# Editing a minibinder against a DUF2059 domain-containing protein

The target was a DUF2059 domain-containing protein from Bacteroidota.

Target sequence: MKKITTVFLLVLLATGLSYGQDDPQYKAALKKMFEVSGTEETYKAALKQVIGMFKQQKPNVPEAVWTDFEKEFSSTSLSSLVDMLSPVYQKYMTKDDLQKMTEFYLTPVGKKYAANTPLIMQESMQVGQQWGMKIGQQFQEKLKEKGY

Starting binder: SPKLTLLDFLDFLEDILSDKNHPNYKFFISNPGLVSSIYISAMEMALKKGELTEESYKSAYKMAEEFYEIKGDEEAKKMLLSMIKDIYEKAKQ

Structure prediction before any mutation:
Amino acid sequence: MKKITTVFLLVLLATGLSYGQDDPQYKAALKKMFEVSGTEETYKAALKQVIGMFKQQKPNVPEAVWTDFEKEFSSTSLSSLVDMLSPVYQKYMTKDDLQKMTEFYLTPVGKKYAANTPLIMQESMQVGQQWGMKIGQQFQEKLKEKGY
Amino acid sequence: SPKLTLLDFLDFLEDILSDKNHPNYKFFISNPGLVSSIYISAMEMALKKGELTEESYKSAYKMAEEFYEIKGDEEAKKMLLSMIKDIYEKAKQ
């Protein structure tokens, strides 16, 4: 099972941004970058996983109802993702920057990086967790030495 | 009933998020951005269908608030709650 842990941390970091600010050209560039970076594919996989869990809790719902729900939920979610993240990206990235990132992701090494980013992030987080536990143990041992 | 409502989706999430021992608990608690996005998506779907009620809005608002109190992320909480409120204001027009 692939881990989908990290991609979505940015959705809620925007302070002071107005919901609904539009720049269609910027949004198109962002959507293209999400397509080539694997972000859109990863998000779709997460949505399918959530829907699968929901479906298991509702075994009496006919398949036709699930087919309609899955199509509408996925379409709504993909549309909302770009709209929600556009103001966040605009704070830090120009449209030209997004286009250059898209050009990178279309290179052979860019495609390799996009395909492996979820695994690299997962393994990096595991390393950081192990390091954090060792520091926590050392801190507790130091407190014991001082009588706390 | 063969119909899926916003309240059905919210009940599904509540069953998971209220039980630390639920097999799917860690998946959602580890992916707060995903949780926020699916709250928004479910409410947008309900809005489009004309099915977003005051009851379902209040339930979504309360659950989102409790979720981010667990995570301890006040800025994320404010952003999500503001977005939920904005969607409901559209339903009242």

All structures and binding effects described here were computed, not measured.

Candidate 1. Provided Phe27 was changed to Ile, the binder's hold was predicted to loosen. In the binder's second helix, Phe27 had rested against the target's Gln49 and Met53, whereas Ile only grazed Met53. The shorter side chain probably lacked the reach of the aromatic ring.

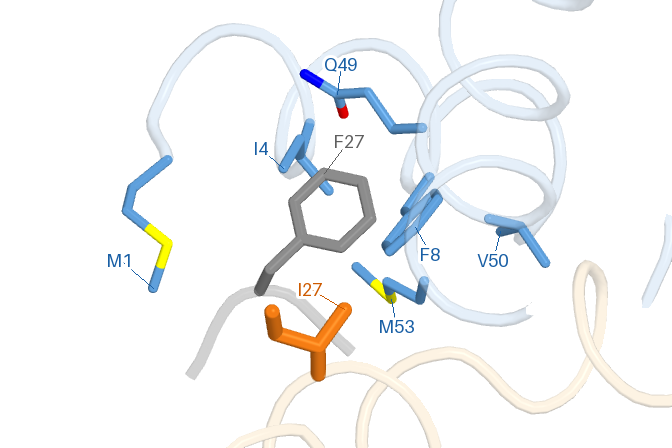
Phe27 to Ile near target Gln49, Val50 and Met53, with the old side chain gray, the new one orange and target residues blue. Each close-up shows one of several predicted models, with close polar atoms joined by dashes; a bond that most other predictions lack is treated as absent in the text.

Candidate 2. With Pro2 to Met, Asn24 to Met and Glu75 to Leu, the modelled grip was worse. Met2 settled against target Pro62, Met24 kept the contact with target Met53, and position 75 stayed off the interface. Binder Phe27 lost its packing, which may have mattered, though no single edit could be blamed.

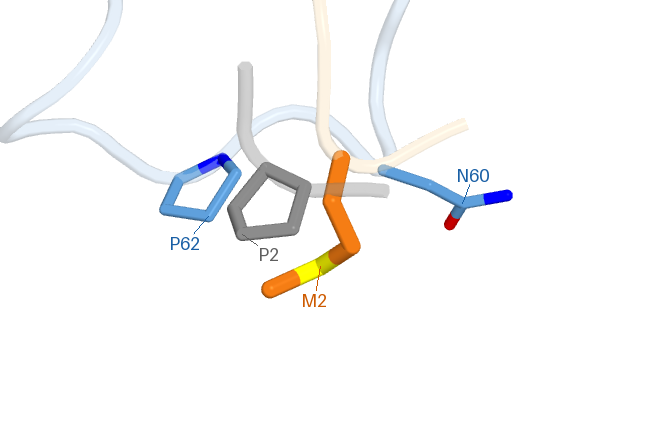
Pro2 to Met beside target Asn60 and Pro62.

Candidate 3. Carrying Pro32 to Gly, the binder was predicted to be weaker than the working design. Pro32, in the third helix, had no steady target contact, yet the binder shifted and lost packing against target Val50, Ala46 and Met84. Flexible glycine may have unsettled a helix that rigid proline helped position.

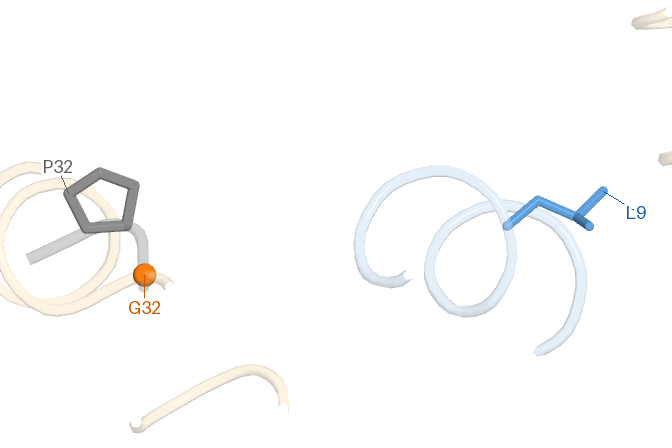
Pro32 to Gly near target Leu9.

Candidate 4. For Met83 to Pro, computed binding showed a loss. Met83, in the fifth helix, had lain against target Met84. That contact vanished and the binder moved. Proline cannot donate a backbone hydrogen bond, so it probably disturbed the helix too.

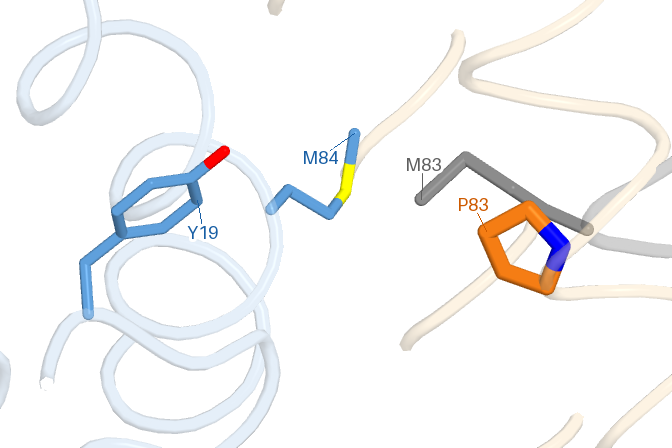
Met83 to Pro near target Tyr19 and Met84.

Candidate 5. Provided Glu44 became Lys, the hold was expected to tighten. This third-helix glutamate had hardly touched target Thr76 and Ser80. Lysine leaned on Thr76, hydrogen-bonded to Ser80 and formed a salt bridge with target Asp83, although binder Lys49 lost its bridge to target Glu72. A positive charge plausibly suited Asp83 better than a negative one. The edit entered the working design.

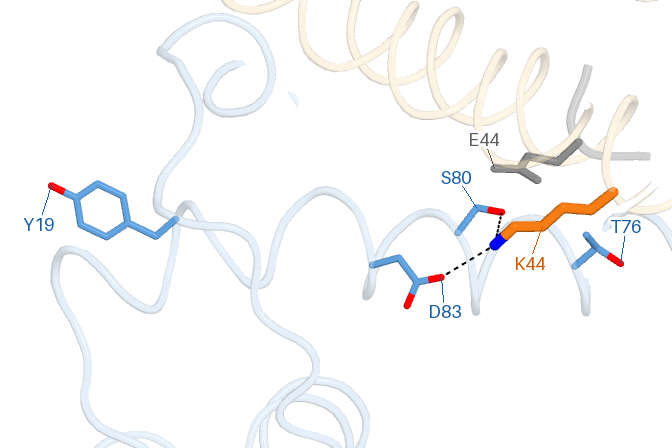
Glu44 to Lys with target Thr76, Ser80 and Asp83.

Candidate 6. With Gly33 to Leu, Met83 to Leu and Asp86 to Lys, the predicted grip was worse. Leu33 reached the target's Leu81 and Leu85, which glycine had not, Leu83 still met target Met84, and position 86 made no steady contact. These contacts did not explain the loss.

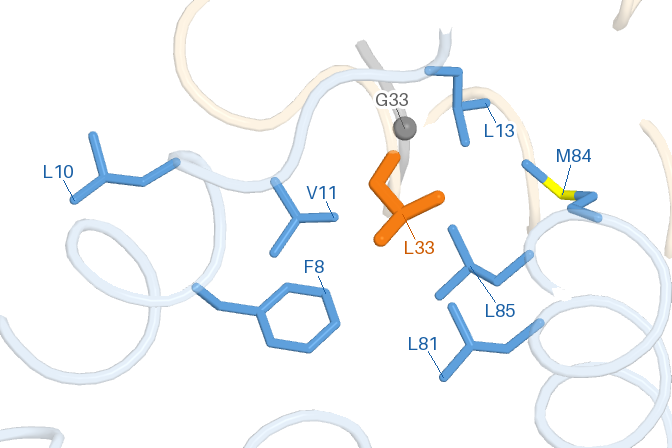
Gly33 to Leu near target Leu81, Met84 and Leu85.

Candidate 7. Carrying Pro2 to Gly, the binder was weaker in the model. In the working design, this loop proline sat against target Val61 and Pro62, while glycine merely brushed Val65. The ring may have supplied both nonpolar surface and stiffness.

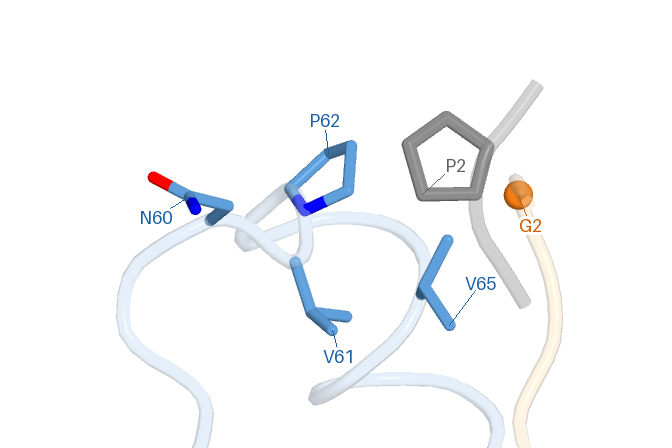
Pro2 to Gly near target Val61, Pro62 and Val65.

Candidate 8. The Ser36 to Asn variant showed a drop in predicted binding. Ser36, in the third helix, had nestled against target Met84, which asparagine scarcely touched. The larger polar amide probably fitted poorly beside that nonpolar side chain.

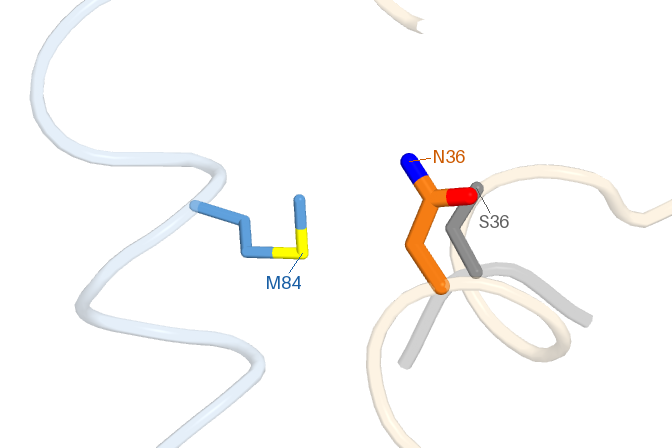
Ser36 to Asn beside target Met84.

Candidate 9. Provided Phe27 to Leu, Ala42 to Phe and Met79 to Phe were present, the hold was predicted to loosen greatly. Leu27 kept target Met53 but lost Gln49, while Phe42 gained packing on target Phe69 and Phe73, and Phe79 added target Pro87. Meanwhile, binder Phe9 and Phe12 lost target Phe73 and Val50, respectively. The added bulk may have displaced established contacts, but the edits were not separated.

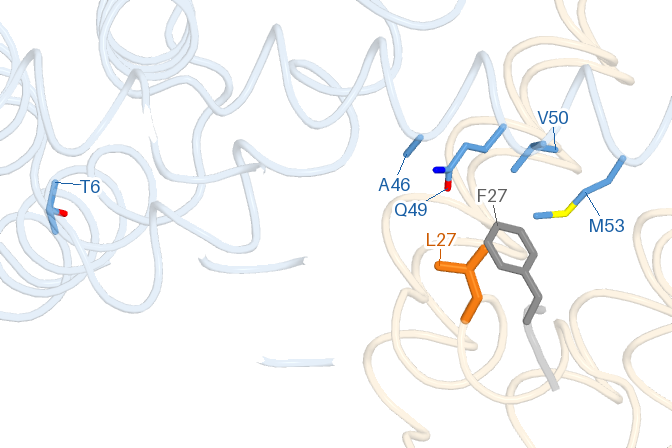
Phe27 to Leu near target Gln49, Val50 and Met53.

Candidate 10. With Leu34 to Phe, Ser41 to Leu and Asp73 to Gly, the modelled grip was about the same, and the working design stood. Phe34 and Leu41 both spread onto target Leu47, but serine's hydrogen bonds to target Phe73 and Ser77 disappeared, as did binder Phe27's packing. Position 73 of the binder stayed clear of the target. Gains and losses may have cancelled.

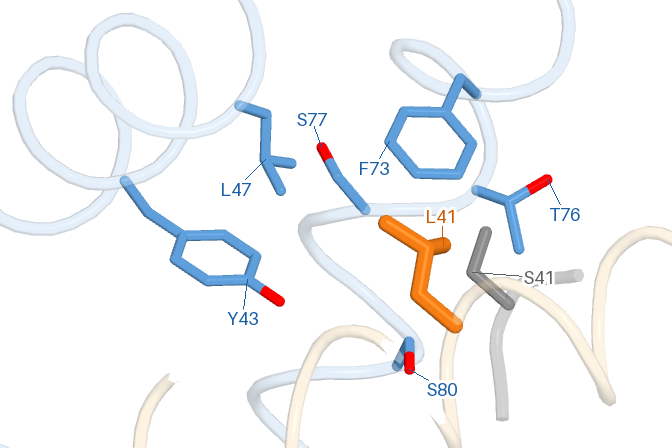
Ser41 to Leu among target Leu47, Phe73, Thr76, Ser77 and Ser80.

Candidate 11. Carrying Leu4 to Ile, Asp8 to Tyr and Ala76 to Gly, the binder was predicted to be far weaker. Leu4 had reached from its loop into the target's Phe54, Val61, Val65, Trp66 and Phe69, but Ile4 made no steady contact. Tyr8, in the first helix, touched target Val61 and gave up aspartate's salt bridge to target Lys58. Position 76 remained off the interface, and the binder shifted. Losing both anchors was a likely cause, though their shares were unknown.

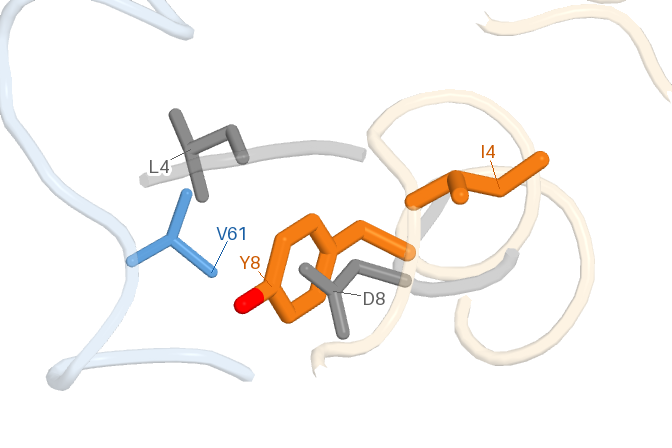
Leu4 to Ile and Asp8 to Tyr near target Val61, with the old binder overlaid on the new pose.

Candidate 12. For Lys90 to Glu, computed binding fell. Neither side chain had steady target contact from this fifth-helix position. Elsewhere, binder Ser41 lost a hydrogen bond to the backbone of target Ser77, and binder Met79 left target Met84, so any effect was presumably indirect.

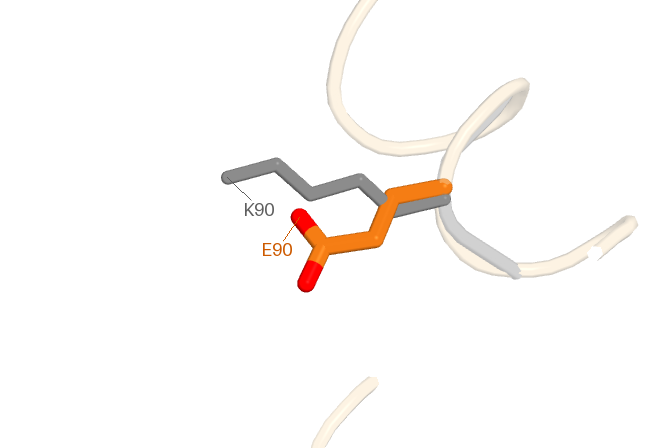
Lys90 to Glu, with the old binder overlaid on the new pose and no target residue close enough to draw.

Candidate 13. Provided Ile38 to Leu, Lys44 to Glu and Lys78 to Glu were present, predicted binding held about level. Leu38 kept target Phe73 and added Val50, Glu44 forfeited the bonds to target Ser80 and Asp83, and position 78 touched nothing steadily. Extra packing may have offset the loss of Lys44. None of these edits was kept.

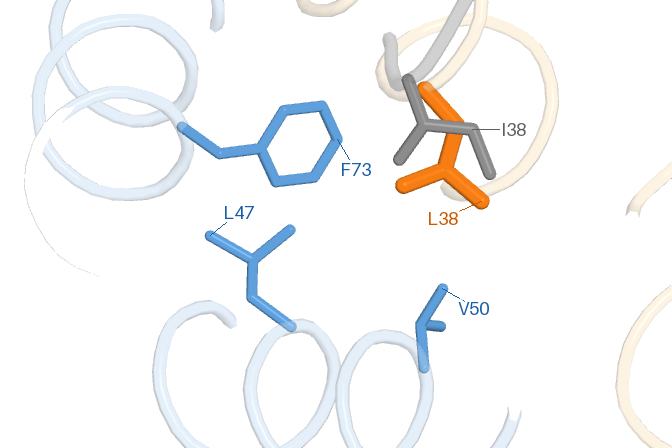
Ile38 to Leu with target Leu47, Val50 and Phe73.

Candidate 14. With Gly33 to Leu, Ser37 to Thr and Tyr39 to Met, the predicted grip was better. All lay in the third helix. Leu33 again covered target Leu81 and Leu85. Thr37 preserved serine's hydrogen bond to target Tyr43 and added packing on Ser80, Leu81 and Met84, while position 39 made no steady contact. Fuller coverage of this largely nonpolar patch probably helped, but Leu33 had also appeared in the weaker candidate 6, and no edit was isolated. All three were carried forward.

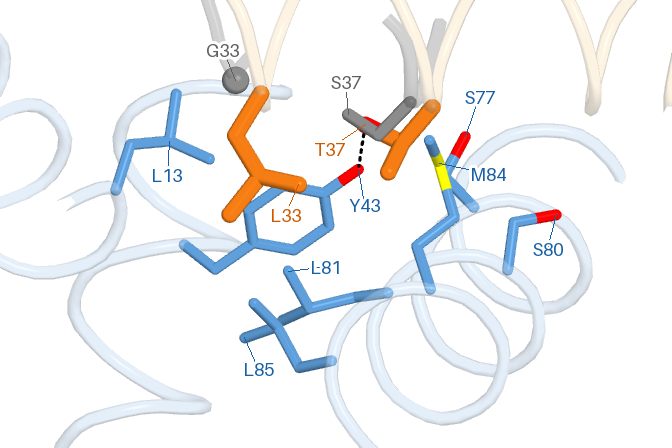
Ser37 to Thr and Gly33 to Leu near target Tyr43, Ser80, Leu81, Met84 and Leu85.

Candidate 15. Carrying Ser41 to Ile, the binder was expected to be weaker than the new working design. Isoleucine added packing on target Leu47 and Ser80 but could not make serine's hydrogen bonds to target Ser77 and the Phe73 backbone. The hydroxyl seemed worth more than the bulk, and companion edits may have masked a similar cost in candidate 10.

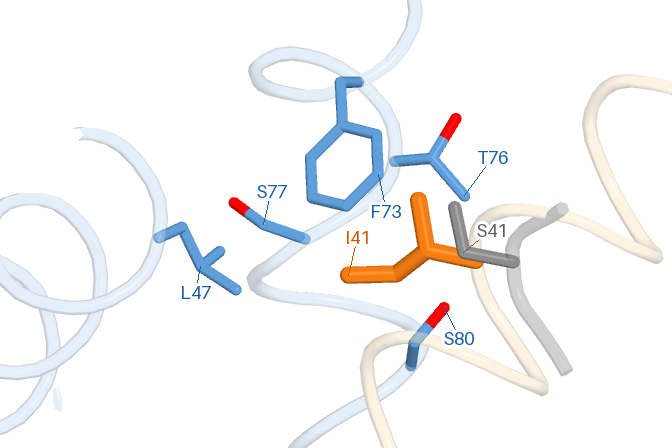
Ser41 to Ile among target Leu47, Phe73, Thr76, Ser77 and Ser80.

Candidate 16. When Lys90 to Glu was examined on the updated working design, predicted binding was about equal, and the edit was not kept. The position again had no steady target contact. The contacts did not explain why the earlier penalty disappeared.

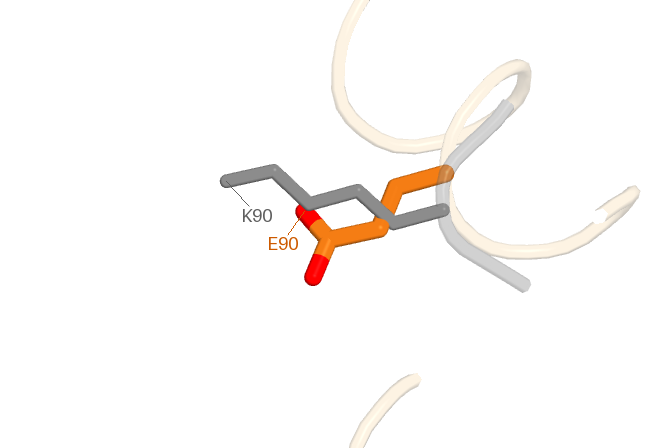
Lys90 to Glu, with no target residue close enough to draw.

Candidate 17. Provided Leu4 to Val, Phe12 to Tyr and Met45 to Arg were present, the modelled hold loosened sharply. Val4 no longer reached target Val65, and Tyr12 lost target Val50. Arg45 formed a salt bridge with target Glu72 but left Phe73. Shortening one nonpolar side chain and making others more polar probably eroded the hydrophobic interface, though no edit could be singled out.

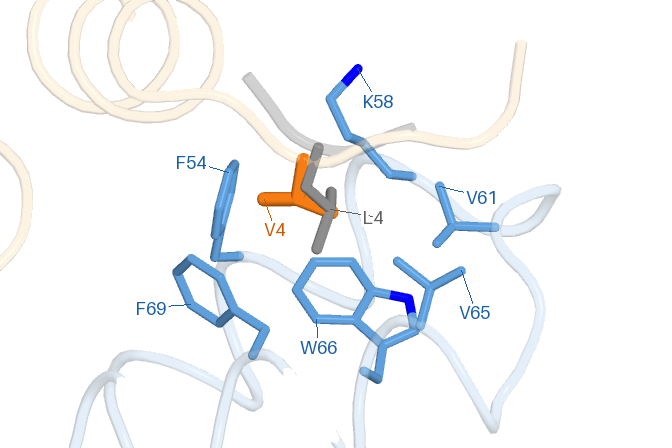
Leu4 to Val among target Phe54, Val61, Val65, Trp66 and Phe69.

The best design overall was candidate 14, combining Gly33 to Leu, Ser37 to Thr, Tyr39 to Met and Glu44 to Lys. It was predicted to bind far better than the starting binder, with a confidently modelled interface.

Final binder: SPKLTLLDFLDFLEDILSDKNHPNYKFFISNPLLVSTIMISAMKMALKKGELTEESYKSAYKMAEEFYEIKGDEEAKKMLLSMIKDIYEKAKQ

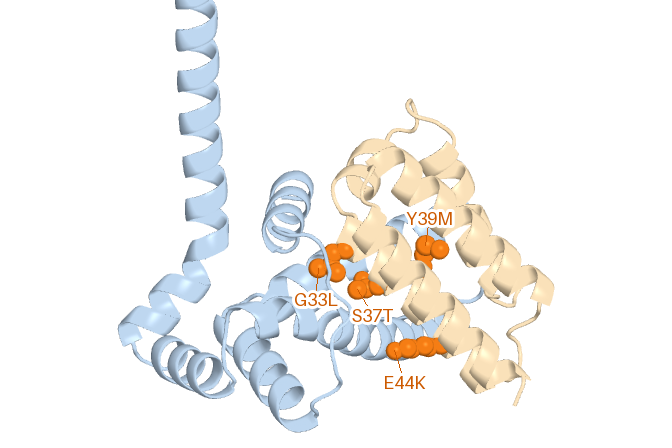
The final complex, with the target pale blue, the binder pale orange and side chains that differ from the start as orange spheres.

The predictions favored broad nonpolar coverage of this target. Binder Leu4 filled the cluster around target Trp66, while Phe9, Phe12, Phe27 and Phe28 together covered target Val50, Met53, Phe54 and Phe73. Binder Leu34, Ile38 and Met45 extended the packing from target Tyr43 to Phe69 and Phe73. Leu33, Thr37, a small Ser36, Met79 and Met83 covered the target's Leu81, Met84 and Leu85 patch. Much of this support came from grouped edits or from contacts alone.

They also favored a few well-placed polar groups: binder Asp8 opposite target Lys58, a hydroxyl at 37 for target Tyr43, a small hydrogen-bonding residue at 41 for target Ser77, and lysine at 44 for target Asp83. They argued against replacing the binder's prolines at 2 and 32 with glycine, putting proline at 83, shrinking Phe27, or enlarging Ser36 to Asn or Ser41 to Ile. Added contacts alone did not ensure better predicted binding, particularly when established ones were lost.